# A nanobody against a phage ArpU-family regulator

A histidine on a helix of the target, an ArpU-family phage transcriptional regulator from Sharpea, marks the centre of this site. The starting binder, a 122-residue nanobody, surrounds it with residues from its framework and its CDR1 and CDR2 loops, while CDR3 reaches across the neighbouring helical surface.

Target sequence: MNEKQEIIRIIKQYHQAINYLHYESLCYIPATTHLIKDGPRSQGCYMSHQLEKKMRAERCIQVIEEAKNHIGEEFYFIIEQDFIKHSDKYWYLEYYSKATYYRKKKAAMQAFLAYMSLFLEFYDE

Starting binder: QVQLQESGGGLVQPGGSLRLSCAASGFTIKKVVMSWVRQAPGEGREWVSSIFAEAGIAYYDDSVKGRFTIARDNVKNTLYLLMDSLKSDDTAVYYCTTVLPNRRTGDLRSVWGQGTQVTVSS

Predicted structure:
Amino acid sequence: MNEKQEIIRIIKQYHQAINYLHYESLCYIPATTHLIKDGPRSQGCYMSHQLEKKMRAERCIQVIEEAKNHIGEEFYFIIEQDFIKHSDKYWYLEYYSKATYYRKKKAAMQAFLAYMSLFLEFYDE
Amino acid sequence: QVQLQESGGGLVQPGGSLRLSCAASGFTIKKVVMSWVRQAPGEGREWVSSIFAEAGIAYYDDSVKGRFTIARDNVKNTLYLLMDSLKSDDTAVYYCTTVLPNRRTGDLRSVWGQGTQVTVSS
Repeated sequence: MNEKQEIIRIIKQYHQAINYLHYESLCYIPATTHLIKDGPRSQGCYMSHQLEKKMRAERCIQVIEEAKNHIGEEFYFIIEQDFIKHSDKYWYLEYYSKATYYRKKKAAMQAFLAYMSLFLEFYDE
Repeated sequence: QVQLQESGGGLVQPGGSLRLSCAASGFTIKKVVMSWVRQAPGEGREWVSSIFAEAGIAYYDDSVKGRFTIARDNVKNTLYLLMDSLKSDDTAVYYCTTVLPNRRTGDLRSVWGQGTQVTVSS
């Protein structure tokens, strides 16, 4: 319940990070906009803020994709199918009985949230 | 200066036991996830087990459940994998690994040891 909603919130941030970096790589950044701002201090400040946003997006993606090395490929696969890819409602029937799937899904969600909580501790204030 | 160093691998007969150690330096293992991952020759990496944070909650791949035990000694800053009832399918290089966030830069740092060879042969 709260666990499912928390994972949805995390994965929304993941998709937003991917979209942000995709648009950054496709967008032409006008050099004249930066050259209009006088002084290296103004230009350096702008670039520092843009670098921070890019680094935060990259880290969000890296943290989530690294999870497979720490919750296992099977649990990550379940998270990926149910939350990241929005796979067909019955995708699991190719791999699991219904009872096994729901048992493993519950465990996968708990492991994923335990993994993600470690990064909140490092961001502590 | 951040480093993981595995030890304790070797040759054992099927049904035998080994204890792997992973000494950590440059960070405190208590506050992070610590994991064992193995790789057999010509195969991809396969996750084995992880132990999480202060609570010490452990997870295991189904293939090792009931045979392997992950543990840590926070005083010695060392991770262990106690392997019992070893099978030939357990033959692999075993790595310990963690992920460390850099609070100043935001970069994620994946840290891996050099690996220790476990060989189970009849």

Every structure and binding outcome here is computed, and none is measured. Numbering is sequential along each chain and follows no antibody scheme. Substitutions are always in the binder, and each trial is compared with the template, the best design up to that point.

## CDR3 and the hydrophobic patch

Trial 1. How does Pro101Asp + Gly106Asp affect the binder's recognition of the target?

Result: Predicted recognition suffers greatly. In the template's CDR3, Pro101 rests against the target's Phe122, and the Gly106 backbone hydrogen-bonds to the target's Arg59. The variant has no reliable modelled position. Aspartate is a poor partner for an aromatic face, and replacing proline and glycine may reshape the loop, so either substitution could be responsible.

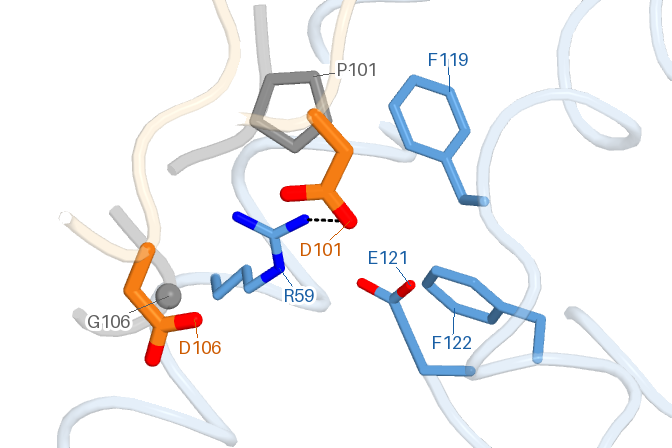
Pro101Asp + Gly106Asp near the target's Arg59 and Phe122, with old side chains gray, new ones orange and target residues blue. Dashes in these pictures mark polar contacts in a single prediction; the text goes by what most predictions agree on, which may be fewer bonds.

Trial 2. Which direction does affinity move with Val33Met + Val99Phe?

Result: Predicted affinity moves sharply downward. Val33 in CDR1 touches the target's His70, Tyr115 and Leu118, while Val99 in CDR3 meets the target's Glu66 and Phe119. No dependable complex emerges for the variant. Both replacements remain hydrophobic, which suggests a problem of size or shape.

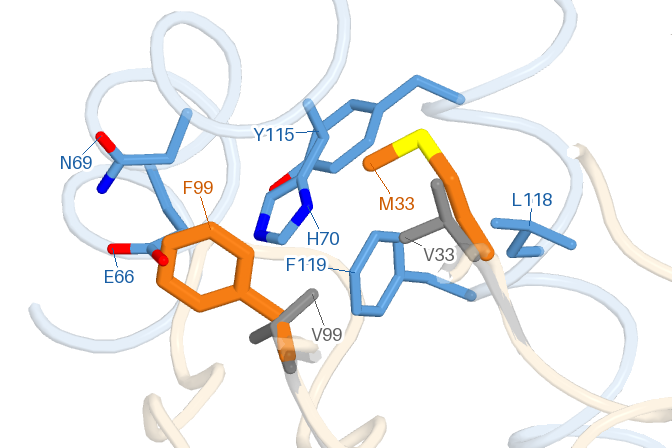
Val33Met + Val99Phe, overlaid on the template's pose, with the target's Glu66, His70, Tyr115 and Phe119.

Trial 3. What binding outcome is expected from Val33Tyr + Ser50Thr?

Result: Binding is likely to be severely impaired. Tyrosine puts a large ring at Val33's hydrophobic contact. Threonine adds a methyl group where Ser50, in CDR2, hydrogen-bonds to the backbone of the target's His70. Crowding is plausible at either site, but the variant's placement is too uncertain to show it.

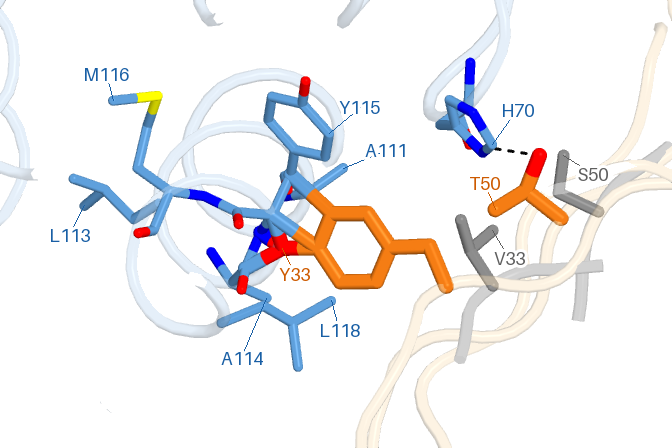
Val33Tyr + Ser50Thr beside the target's His70, Tyr115 and Leu118.

Trial 4. What does Ala55Gly + Val99Leu do to recognition?

Result: Modelled recognition suffers badly. Ala55 in CDR2 has no stable contact with the target, whereas Val99 lies against the target's Glu66 and Phe119. Glycine may loosen CDR2, and leucine may need its neighbours to adjust. With no trustworthy structure for the pair, the cause stays open.

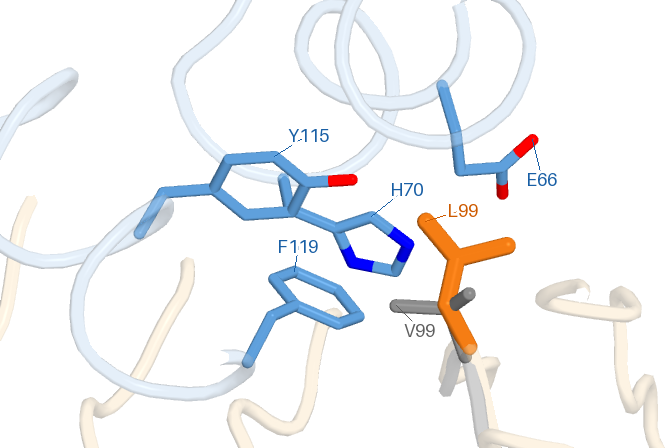
Val99Leu, superimposed on the template's pose, near the target's Glu66 and Phe119.

## Around the target's His70

Trial 5. Which way does affinity go with Ser35Gln + Arg103Trp?

Result: Computed affinity goes steeply downward. Ser35 in CDR1 hydrogen-bonds to the target's His70, while Arg103 in CDR3 has no lasting partner on the target. The variant cannot be placed with confidence. Glutamine may be too long to reproduce serine's bond, although the bulky tryptophan could also contribute.

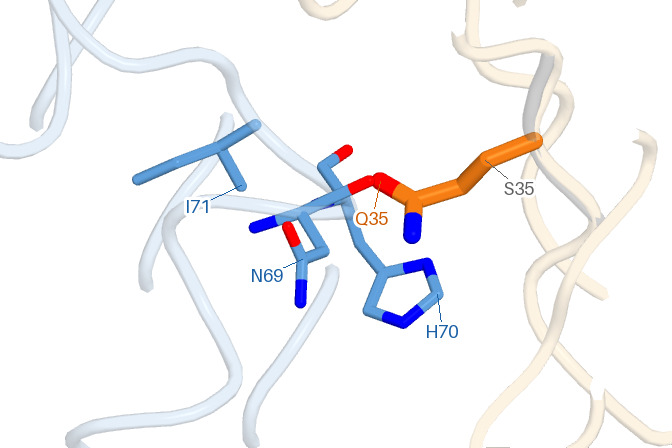
Ser35Gln, laid over the template's pose, with the target's Asn69, His70 and Ile71.

Trial 6. How is Ser50Arg expected to bind relative to the template?

Result: It is likely to bind far less well. Ser50's small hydroxyl reaches the backbone of the target's His70, and with arginine there, no convincing bound arrangement appears. Such a close approach probably leaves little room for a long, charged side chain.

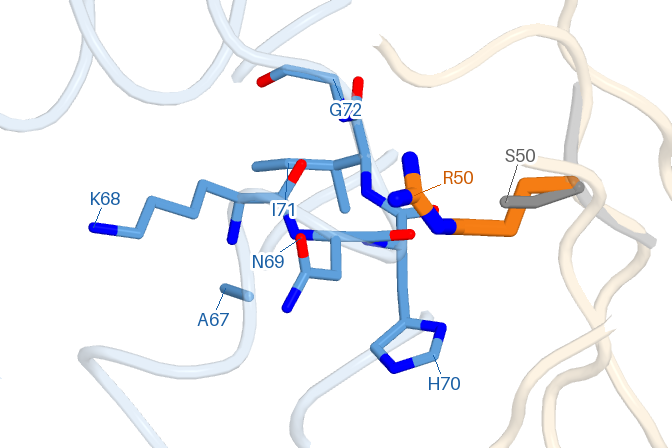
Ser50Arg, set onto the template's pose, beside the target's Asn69, His70 and Ile71.

Trial 7. What is the effect of Val99Ala + Gly106His on recognition?

Result: Predicted recognition suffers heavily. Alanine shortens the side chain that meets the target's Glu66 and Phe119, and histidine replaces the glycine whose backbone bonds to the target's Arg59. Lost packing or a strained loop could each explain why the variant finds no reliable fit.

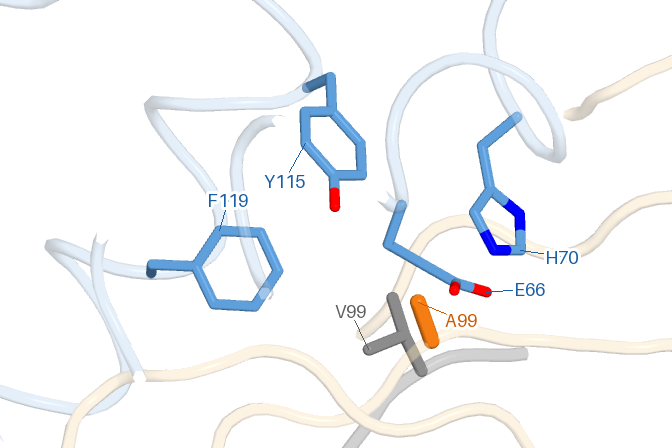
Val99Ala, overlaid on the template's pose, facing the target's Glu66 and Phe119.

Trial 8. Where does Thr97Glu take the affinity?

Result: Far downward, according to the prediction. Thr97, at the base of CDR3, only grazes the target's His70, yet the variant has no well-defined complex. Glutamate may force a longer, charged group into a confined space, possibly repelled by the target's nearby Glu66.

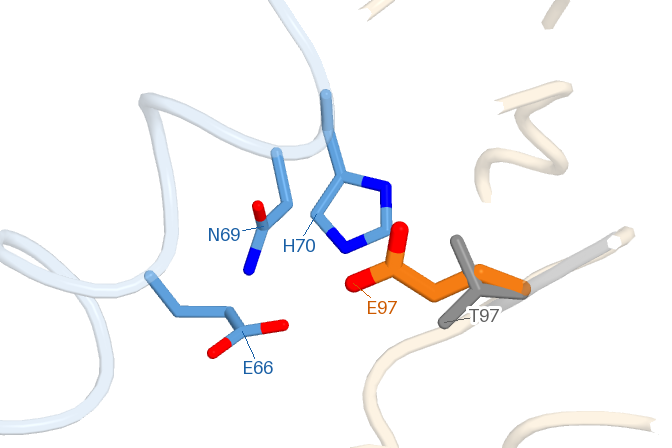
Thr97Glu, superimposed on the template's pose, with the target's Glu66, Asn69 and His70.

## CDR3 beside the target's Gln62

Trial 9. What is the expected outcome of Leu108Asn?

Result: Binding is likely to be greatly impaired. Leu108 nestles against the target's Gln62, Val63 and Phe119, and its backbone hydrogen-bonds to that glutamine. The variant's position is unresolved. Asparagine is similar in size but polar, which suggests that this spot needs a hydrophobic side chain.

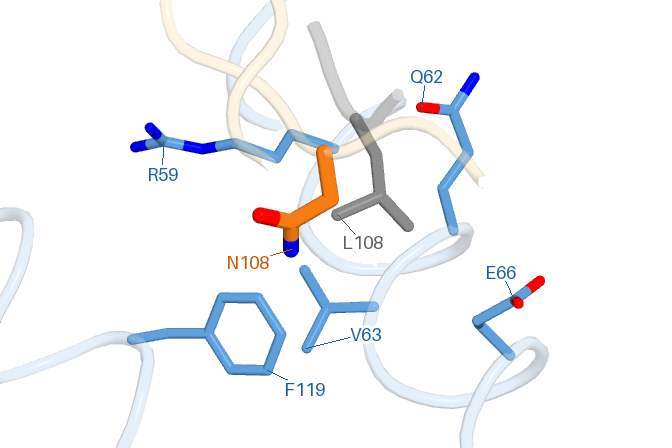
Leu108Asn, laid over the template's pose, among the target's Gln62, Val63 and Phe119.

Trial 10. How does recognition respond to Leu108Ile?

Result: Predicted recognition improves, and this variant becomes the template. Ile108 keeps the backbone bond to the target's Gln62 and the packing against its Gln62, Val63 and Phe119. These unchanged partners do not explain the gain, though isoleucine, which branches closer to the backbone, may fit them more snugly.

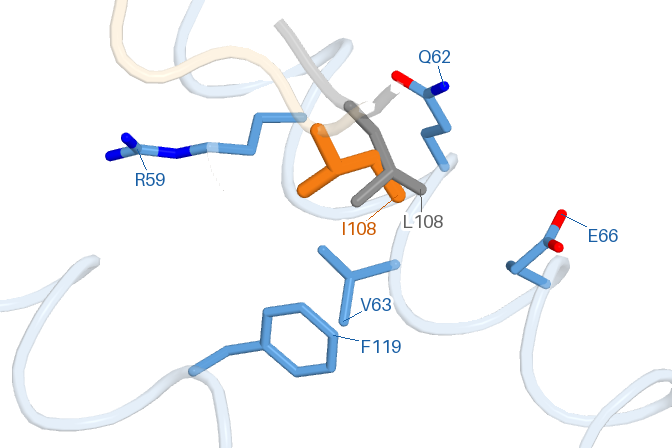
Leu108Ile among the target's Gln62, Val63 and Phe119.

## The CDR1 and CDR2 face

Trial 11. Which direction does affinity move with Val33Leu + Asn102Ile?

Result: Modelled affinity moves far downward. In this template Val33 touches the target's His70 and Leu118; Leu33 keeps the histidine but trades Leu118 for Tyr115. In CDR3, Ile102 loses asparagine's faint contact with the target's Phe122, and the binder's Pro101 leaves that ring too. The binder's Phe52 gains contact with the target's Ala111. The binder may have shifted, though neither substitution is isolated as the cause.

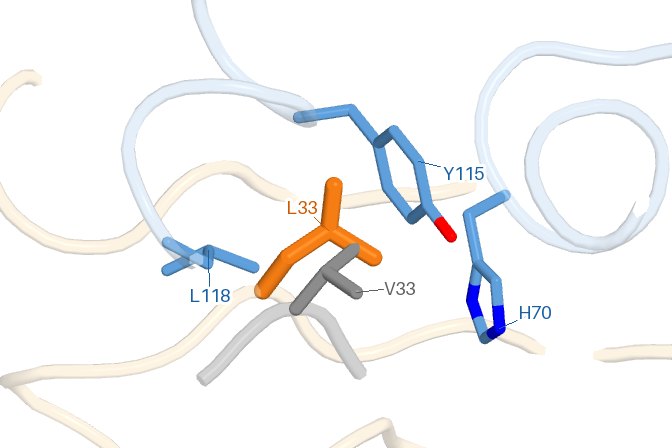
Val33Leu against the target's His70, Tyr115 and Leu118.

Trial 12. What should be expected of Lys31Phe + Ser50Asn?

Result: Binding is predicted to be strongly impaired. Phe31 in CDR1 merely brushes the target's Leu118, as lysine does, and Asn50 retains serine's hydrogen bond to the backbone of the target's His70. The contacts leave this loss unexplained.

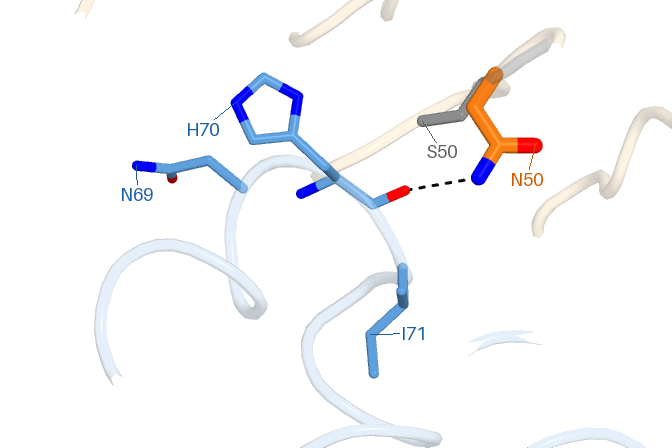
Ser50Asn next to the target's Asn69, His70 and Ile71.

Trial 13. How does Ser35Gly + Phe52Tyr affect recognition?

Result: Computed recognition suffers severely. In CDR2, Tyr52 keeps phenylalanine's packing against the target's Ala114 and Tyr115, adds its Ile71 and Ala111, and hydrogen-bonds to its His70 backbone. Gly35, however, gives up serine's bond to that histidine, and the framework's Trp47 loses a backbone bond to the target's Glu73. These losses may outweigh the additions, so more contact need not mean a better design.

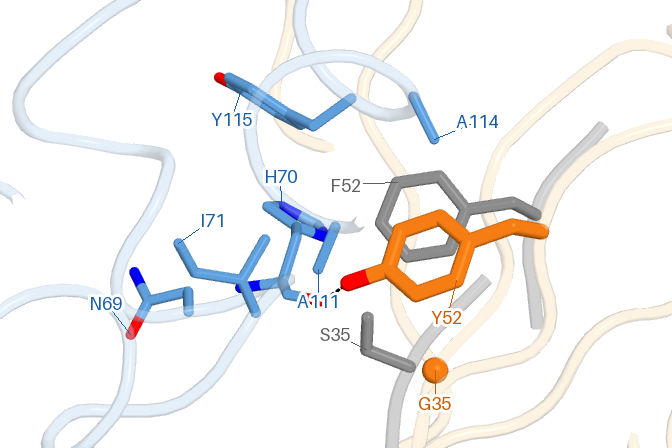
Ser35Gly + Phe52Tyr with the target's His70, Ile71, Ala111, Ala114 and Tyr115.

## The surface around the target's Phe119

Trial 14. Which way does Val99Leu + Ile108Val move affinity?

Result: Predicted affinity moves upward, and both substitutions enter the template. Leu99 keeps the target's Glu66 and Phe119 as partners and exchanges its His70 for Val63. Val108 still meets the target's Gln62, Val63 and Phe119 but loses the backbone bond to Gln62. Leucine's longer reach may fill this hydrophobic patch better. Since Val99Leu is also part of the large loss in trial 4, its effect appears to depend on the accompanying residues.

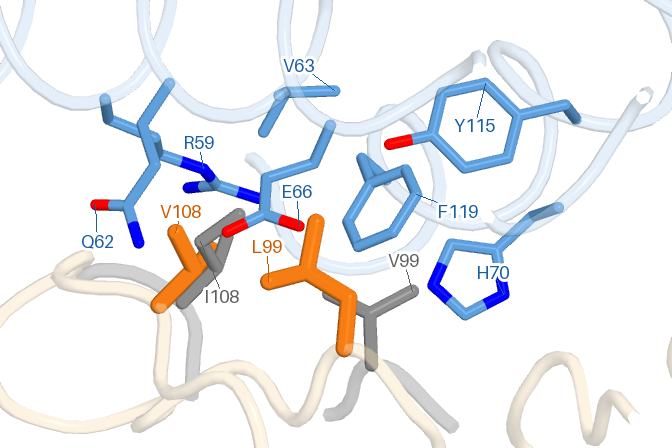
Val99Leu + Ile108Val facing the target's Gln62, Val63, Glu66 and Phe119.

Trial 15. What binding outcome is expected from Leu99Trp + Gly106Tyr?

Result: Binding is likely to be much weaker. Tryptophan may overfill the space Leu99 occupies among the target's Val63, Glu66 and Phe119. Tyrosine may distort the loop where Gly106 bonds to the target's Arg59. No credible complex is available to distinguish these explanations.

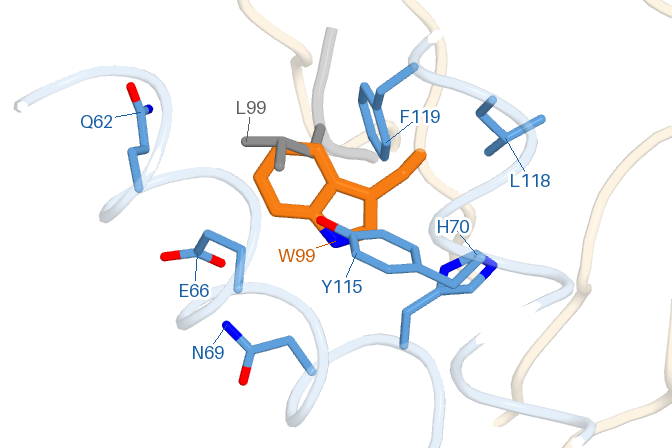
Leu99Trp near the target's Glu66, His70, Tyr115 and Phe119.

Trial 16. What does Ala55Asp + Val108Ile do to recognition?

Result: Modelled recognition improves, and the template takes both substitutions. Ile108 restores the backbone bond to the target's Gln62, stays against its Gln62 and Phe119, and leaves its Val63 for Arg59 and Phe122. The binder's Leu99 gains the target's Tyr115, while the binder's Arg103 loses contact with Phe122. Asp55, like alanine, has no steady partner on the target. The contacts point toward isoleucine, but a contribution from aspartate cannot be excluded.

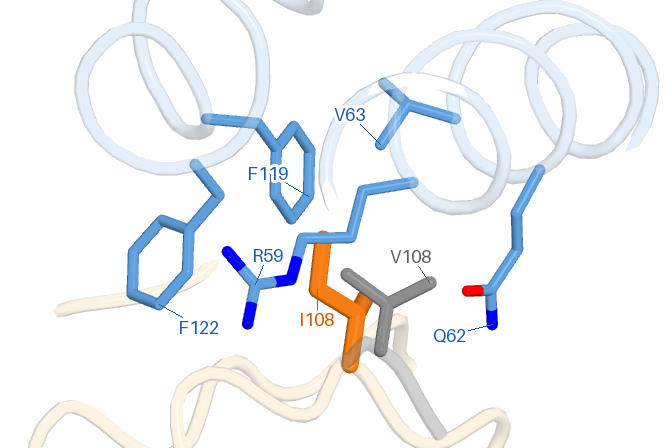
Val108Ile with the target's Arg59, Gln62, Phe119 and Phe122.

Trial 17. Where does affinity go with Ser50Thr + Leu99His?

Result: Predicted affinity falls sharply. Histidine brings a polar ring to where Leu99 meets the target's Val63, Glu66, Tyr115 and Phe119. Threonine adds bulk at Ser50's bond to the target's His70 backbone. Either could be disruptive, and the variant's bound structure is uncertain.

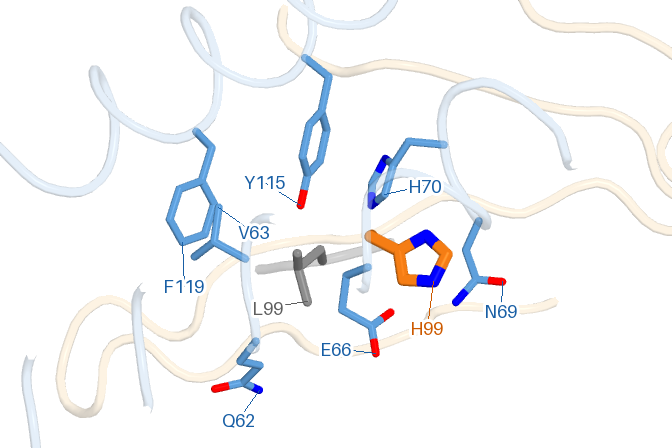
Leu99His among the target's Val63, Glu66, Tyr115 and Phe119.

Trial 18. How is Phe52Ile + Leu99Val expected to compare with the template?

Result: Binding is likely impaired, though less than in the other losses. Ile52 keeps phenylalanine's partners, the target's Ala114 and Tyr115. Val99 retains the target's Glu66 and Phe119 but exchanges its Val63 and Tyr115 for His70. Elsewhere in the binder, Pro101 loses the target's Phe119, Ile108 gains the target's Val63, and Ser110 gains a hydrogen bond to the target's Glu66. The smaller side chains may fill the interface less completely.

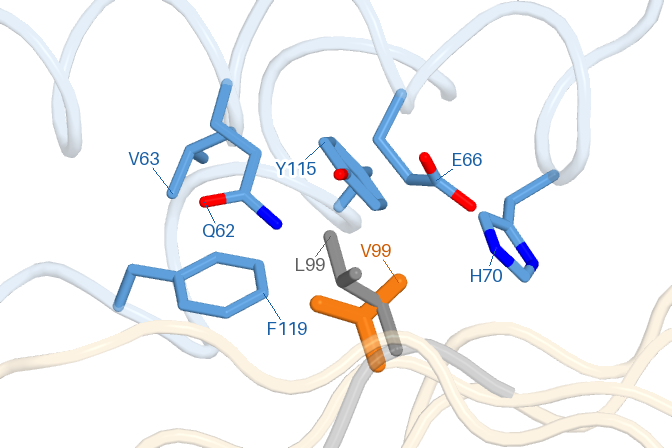
Leu99Val beside the target's Val63, Glu66, His70, Tyr115 and Phe119.

## The whole interface

The best design comes from trial 16. It carries Ala55Asp + Val99Leu + Leu108Ile, ranks far above the start and has a confidently predicted interface.

Final binder: QVQLQESGGGLVQPGGSLRLSCAASGFTIKKVVMSWVRQAPGEGREWVSSIFAEDGIAYYDDSVKGRFTIARDNVKNTLYLLMDSLKSDDTAVYYCTTLLPNRRTGDIRSVWGQGTQVTVSS

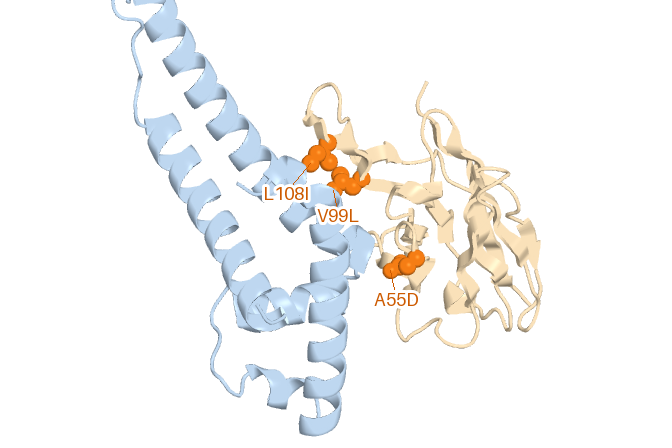
The final complex, with the target pale blue, the binder pale orange and side chains that differ from the start as orange spheres.

Around the target's His70, the predictions favor compact binder residues: Val33 for packing, and Ser35 and Ser50 for hydrogen bonds. Aromatic binder residues flank them, with Trp47 against the target's His70 to Gly72, Phe52 against its Ala114 and Tyr115, Tyr59 against its Ala111, and Trp112 against its Asn69. The binder's Asp62 and Arg103 form salt bridges with the target's Lys104 and Glu121, respectively. No trial isolates the value of these aromatic or charged residues.

Around the target's Phe119, the predictions favor medium-sized aliphatic side chains in CDR3, best of all Leu99 together with Ile108. They also favor keeping the binder's Pro101 against the target's Phe119 and Phe122, and its Gly106 beside the target's Arg59, although these positions change only in paired substitutions.

The predictions argue against extra bulk or charge near the histidine, polar residues at binder positions 99 and 108, and large rings at position 99. Several of these cautions also rest on paired substitutions. Overall, the modelled target prefers small hydrogen-bonding groups at its histidine and closely fitted hydrophobic side chains on the patch beside it.